Target, an actinomycete Tyr recombinase domain-containing protein: MRDIIEVMLGTATRIGEALAIRQCDVDLAADPPRVSITGTLVVHNGASVFRQEHPKTHESNRVIALPLFAVDVIRGRLELIDPDDDEHLLFFTRNGTPLTPHNVSGE

Starting binder: SLEARIAALSALLDKLADKFHALADEFDEEQDKLKEMMAKLKKNPSEKAEKEVEKQKEKLSKILAEIMDTLNEILDSQAERERAEKALQ

The binder laid two helices across the target. One end of the site offered the hydrophobic Ile5, Met8, Leu9 and Ile15, flanked by Arg2 and Arg14. The other comprised strands bearing Leu41, Val43 and Val49, beside a loop running from Phe91 to Pro101.

All structures and effects on binding described here came from prediction, and none from experiment. Each candidate was compared with the template, the best design up to that point.

## Candidate 1

Q31E with R81Q ranked about level with the template. Binder Glu31 traded a hydrogen bond to the backbone of target Thr13 for a salt bridge with Arg14, while Gln81 lost a marginal contact with target Gly46. Neither swap was kept.

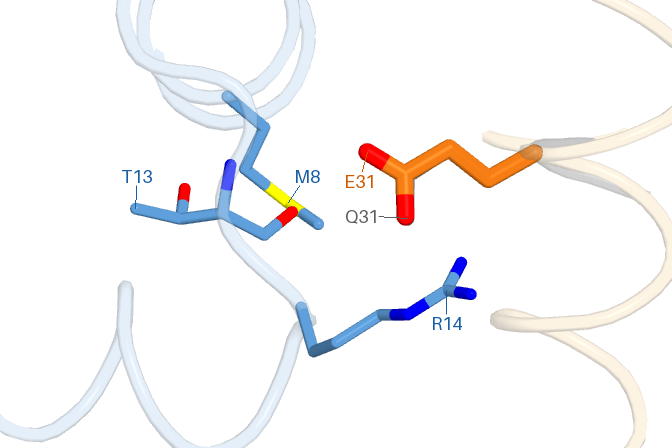
Q31E near target Met8, Thr13 and Arg14, with the old side chain gray, the new one orange and target residues blue. Throughout, dashed lines are the polar contacts of just the one model drawn; some don't hold up in repeat predictions, and the text doesn't count them.

## Candidate 2

Combining L64Q and L75F left the ranking essentially unchanged. Binder Leu64 had covered target Met1, Ile4, Ile5 and Ile15, whereas polar Gln64 touched only Ile4. Phe75 kept target Val49 and exchanged Phe92 and Arg94 for Leu99 and Val104. Gains and losses may have cancelled, and the template stayed.

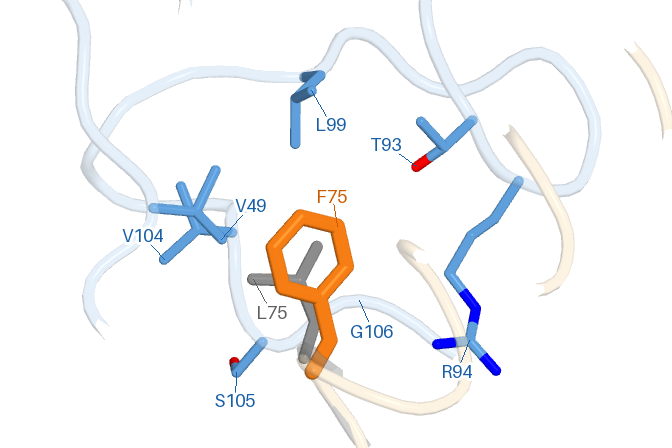
L75F with target Val49, Arg94, Leu99 and Val104.

## Candidate 3

D18L and L71I were expected to reduce affinity greatly and were dropped. Binder position 18 had only grazed the target, but Leu71 had rested against target Leu41, Val49 and Phe92. Ile71 reached only Thr93, and nearby binder Leu75 lost its packing too. Isoleucine branches closer to the backbone, so shape may have mattered here.

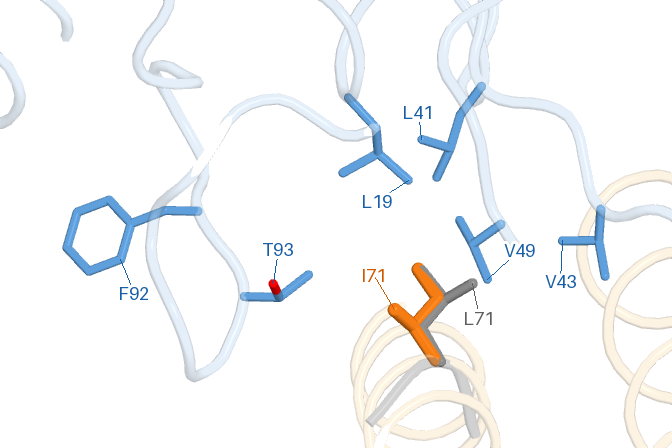
L71I among target Leu41, Val49, Phe92 and Thr93.

## Candidate 4

L60A plus L75E was expected neither to help nor to hurt appreciably. The smaller binder Ala60 still reached target Ile5. Glu75 gave up packing on target Val49, Phe92 and Arg94 but hydrogen-bonded to Thr93 and Asn95, suggesting that this loop could accept a polar partner. The template was retained.

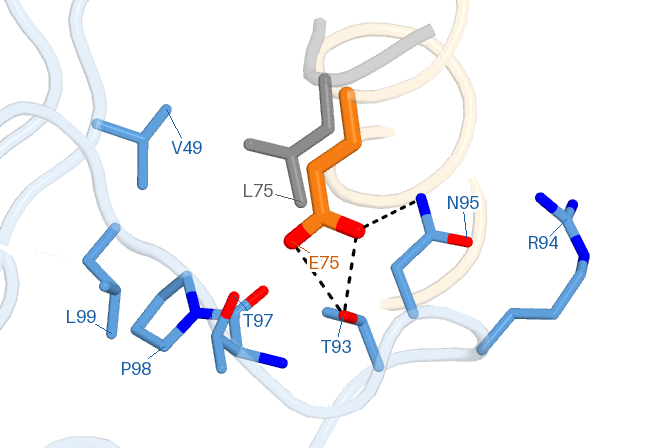
L75E beside target Thr93, Arg94 and Asn95.

## Candidate 5

The pair L34F and L60D ranked far worse and was discarded. The binder's leucines had packed on target Leu9 and Ile5, respectively, and their replacements scarcely made contact. Salt bridges to target Arg2 and Glu6 also disappeared. A carboxylate against a hydrophobic helix face was a plausible liability, though the bulkier Phe34 could have contributed.

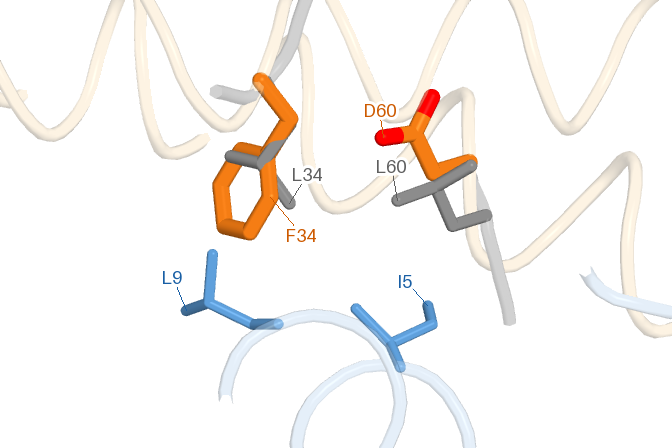
L34F and L60D opposite target Ile5 and Leu9.

## Candidate 6

By the score, F20M with L71Q was greatly inferior. The binder adopted a different pose: position 20 moved from target Val43 to Ile5 and Leu9, and Gln71 left the strands to hydrogen-bond with the backbone of target Met8 and Thr13. The original hydrophobic pair had probably helped hold the binder in register, and both were retained.

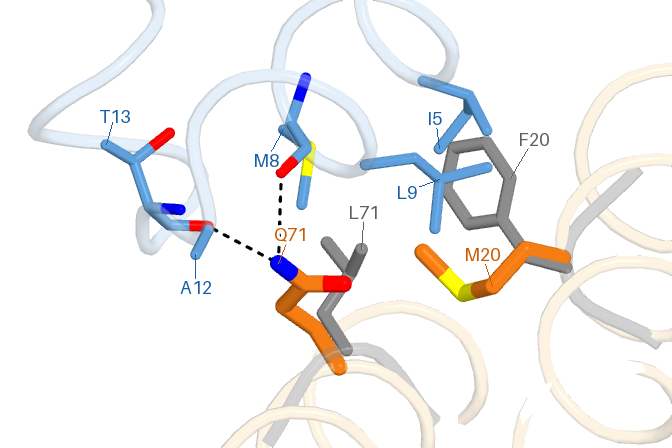
L71Q and F20M near target Ile5, Met8, Leu9 and Thr13, with the old binder laid onto the new pose.

## Candidate 7

Together, D18N, F27Y and L71E were expected to hurt binding. Binder Asn18 remained peripheral, and Tyr27 kept target Met8 and Ile15 but lost Ile5. Glu71 held only target Val49, while binder Met68 and Leu75 both lost target Phe92. Charge in this hydrophobic patch was a likely, though unisolated, cause. None was adopted.

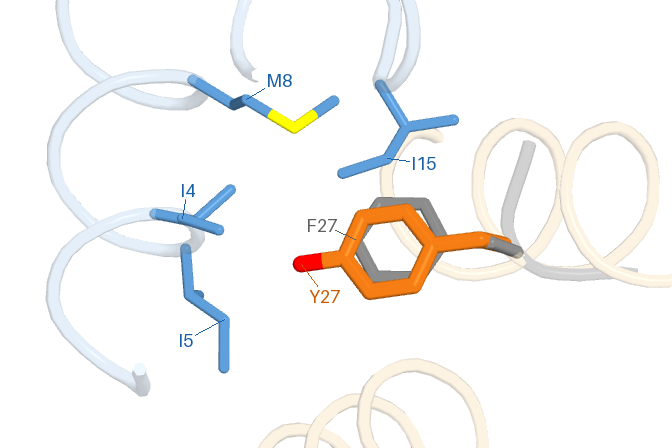
F27Y against target Ile5, Met8 and Ile15.

## Candidate 8

F20W, M68A and L71F ranked much worse and were set aside. No reliable pose emerged, so new contacts could not be read. The swaps enlarged two binder residues facing the target strands and truncated the methionine that had touched target Met1 and Phe92, any of which might have spoiled the fit.

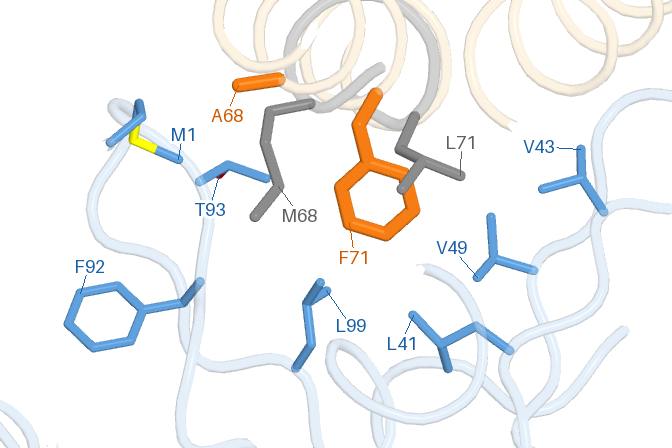
L71F and M68A with target Met1, Leu41, Val49 and Phe92.

## Candidate 9

D14N with L64F was expected to enhance affinity, and this candidate became the template. Binder Asn14 preserved the hydrogen bond to the backbone of target Gly46 while shedding a charge. Phe64 kept target Ile4 and Ile15 and reached Leu19 in place of Met1 and Ile5. Binder Asp28 and Gln31 gained contacts nearby, although these had also appeared in candidates 2 and 4. The ring may have filled the space between target helices better, but its effect was not separated from that of Asn14.

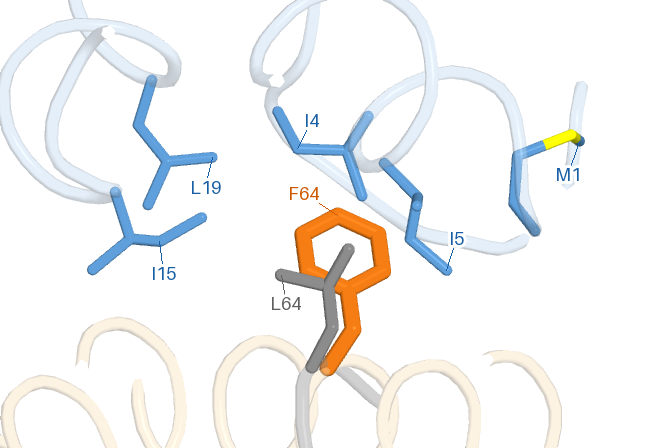
L64F among target Ile4, Ile15 and Leu19.

## Candidate 10

A large predicted loss of affinity followed N14W, F20L and E58L, and the template stood. The binder could not be placed with confidence. Tryptophan removed the amide that had bonded to target Gly46, and leucine replaced the ring on target Val43. Either seemed a likelier cause than the swap at binder Glu58, which had only brushed target Arg2.

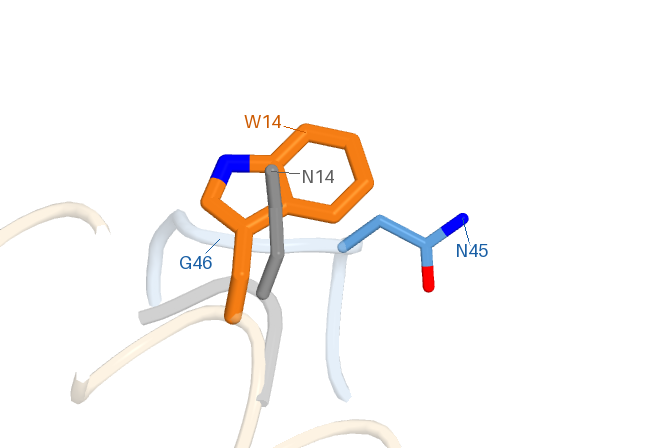
N14W beside target Asn45 and Gly46.

## Candidate 11

H21N, L75F and E82F proved superior by the score, and all were carried forward. Binder Asn21 maintained the hydrogen bond to the backbone of target Val43. Phe75 lost the leucine's contact with target Phe92 and only skimmed Asn95, while position 82 had no stable partner before or after. Elsewhere, binder Asn72 gained a hydrogen bond to target Thr93, but Leu71 lost target Leu41. These contacts did not clearly explain the gain.

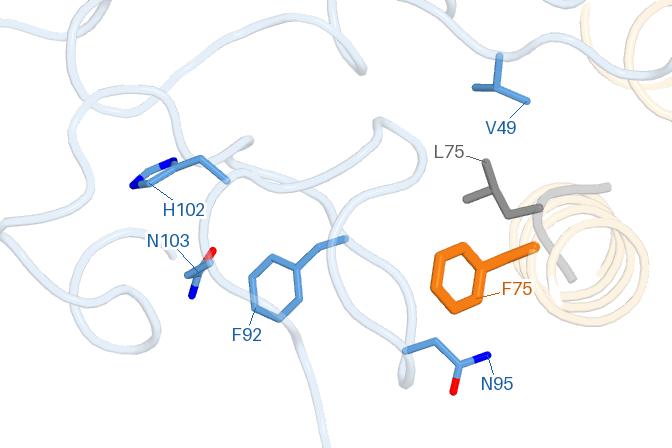
L75F near target Val49, Phe92 and Asn95.

## Candidate 12

N72D and Q78N ranked better and entered the template. Binder Asn72 had already bonded to target Thr93 and lain against Arg94. Asp72 kept those contacts, adding a salt bridge with Arg94 and hydrogen bonds to its backbone and to Asn95. The shorter Asn78 still bonded to the backbone of target Ala47. A carboxylate suits a positive loop rich in hydrogen-bond donors, making Asp72 the likelier contributor. In this model, binder Phe75 and Phe82 also packed against the target.

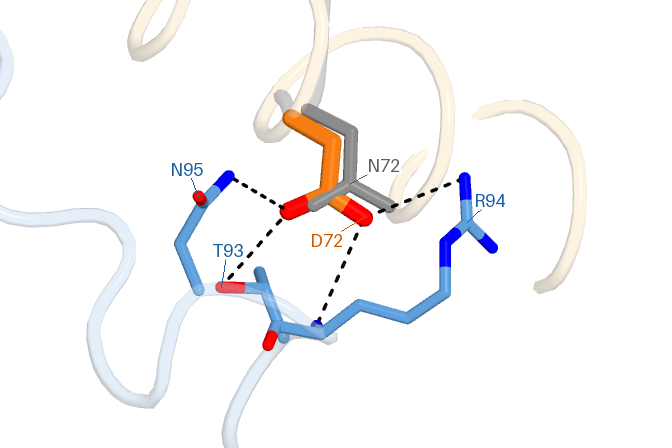
N72D facing target Thr93, Arg94 and Asn95.

## Candidate 13

D18S, L60A and M68S were expected to hurt severely, and none was kept. The pose became too uncertain to interpret. Binder Asp18 had lacked a lasting contact, and Ala60 had been tolerated in candidate 4, albeit in another background. Suspicion therefore fell on serine replacing Met68, whose long side chain had lain on target Phe92 and Thr93.

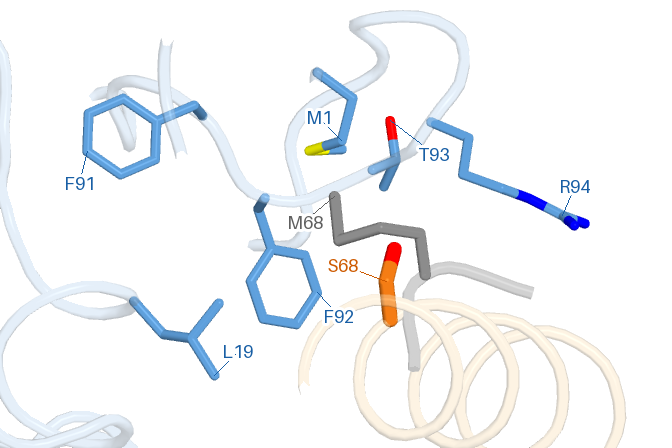
M68S near target Phe92 and Thr93.

## Candidate 14

F75L and F82E, both reversions, ranked worse, so the phenylalanines stayed. Binder Phe75 had spread over target Asn95, Thr97, Pro98 and Pro101, whereas leucine turned back to Val49 and Phe92. Glu82 lost the ring's packing on target Asn103 and Val104. Aromatic rings stack well on prolines, and the result supported the pair without showing which mattered more.

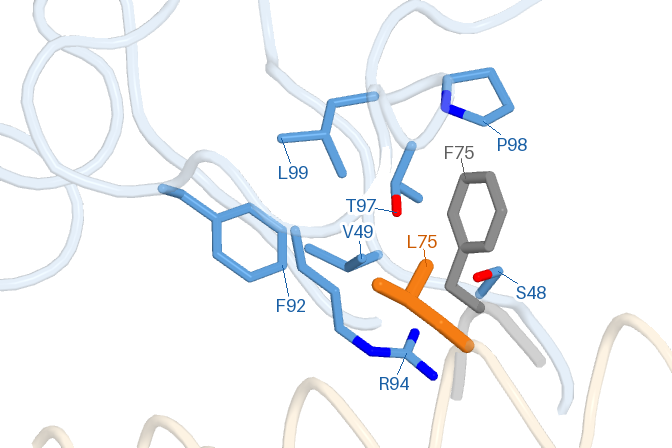
F75L with target Val49, Phe92, Thr97 and Pro98.

## Candidate 15

With E54W and D76Y, the design was inferior by the score and was not adopted. Binder Glu54 had formed a salt bridge with target Arg2, and Asp76 a hydrogen bond with target Asn95. Neither aromatic replacement found a steady partner, so two polar links were apparently lost for little return.

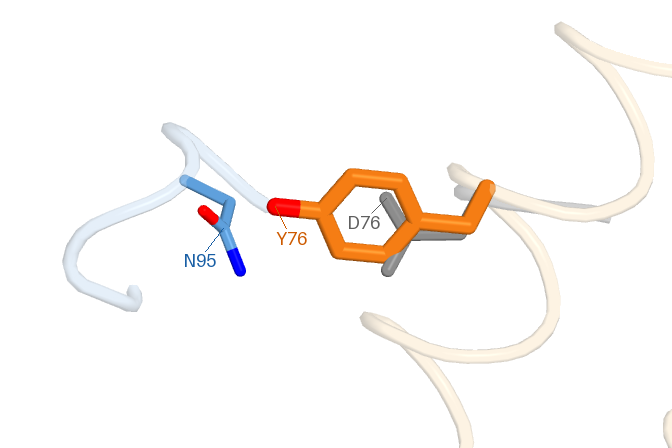
D76Y beside target Asn95.

## Candidate 16

D25E with M68R was expected to reduce affinity sharply, leaving the template in place. Binder position 25 had no consistent contact in either form. Arg68 abandoned target Phe92 and Thr93 for Met1 and Pro98, and binder Leu71 lost Pro98. A charged group probably fitted poorly where methionine had packed.

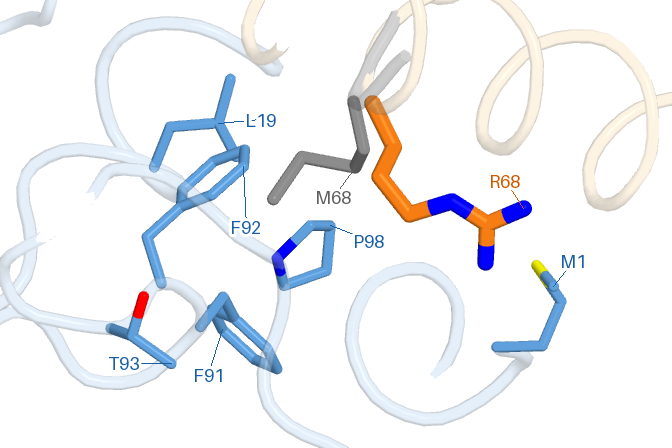
M68R among target Met1, Phe92, Thr93 and Pro98.

## The resulting design

Candidate 12 was the best overall. Carrying D14N, H21N, L64F, N72D, L75F, Q78N and E82F, it ranked far better than the start and had a confidently predicted interface.

Final binder: SLEARIAALSALLNKLADKFNALADEFDEEQDKLKEMMAKLKKNPSEKAEKEVEKQKEKLSKIFAEIMDTLDEIFDSNAERFRAEKALQ

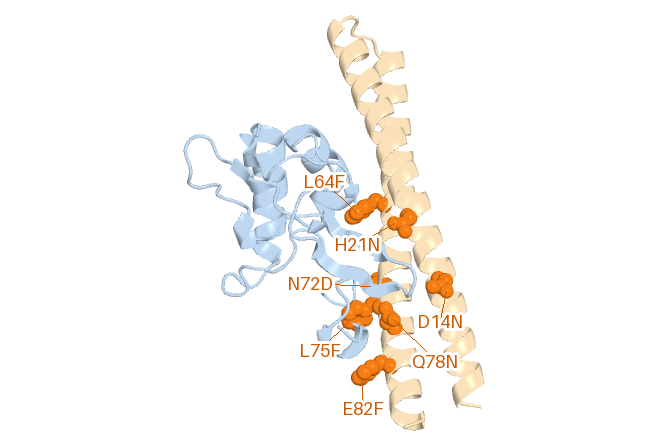
The final complex, with the target pale blue, the binder pale orange and side chains that differ from the start as orange spheres.

The predictions favored a hydrophobic core with binder Phe20 on target Leu41 and Val43, Met68 on Phe92 and Thr93, and Leu71 on Val49 and Pro98. Every candidate that altered one of these three ranked worse, although always alongside other swaps. Against the target helices, the preferred design placed binder Phe27 and Phe64 on Ile4 and Ile15, with Leu34 and Leu60 on Leu9 and Ile5. Phe75 and Phe82 together extended the packing across target Pro98, Pro101 and Val104.

Around that core, the models favored short amides at binder positions 14, 21 and 78, bonding to the backbone of target Gly46, Val43 and Ala47. Acidic residues suited the polar edges: binder Asp72 and Asp76 at the Thr93 to Asn95 loop, Asp28 and Asp32 at Arg14, and Glu54 at Arg2. The changes to avoid, by these predictions, were charge at binder positions 60, 68 or 71, truncation of Met68, reshaping of Phe20 or Leu71, and bulky aromatics in place of the polar contacts at 14, 54 and 76.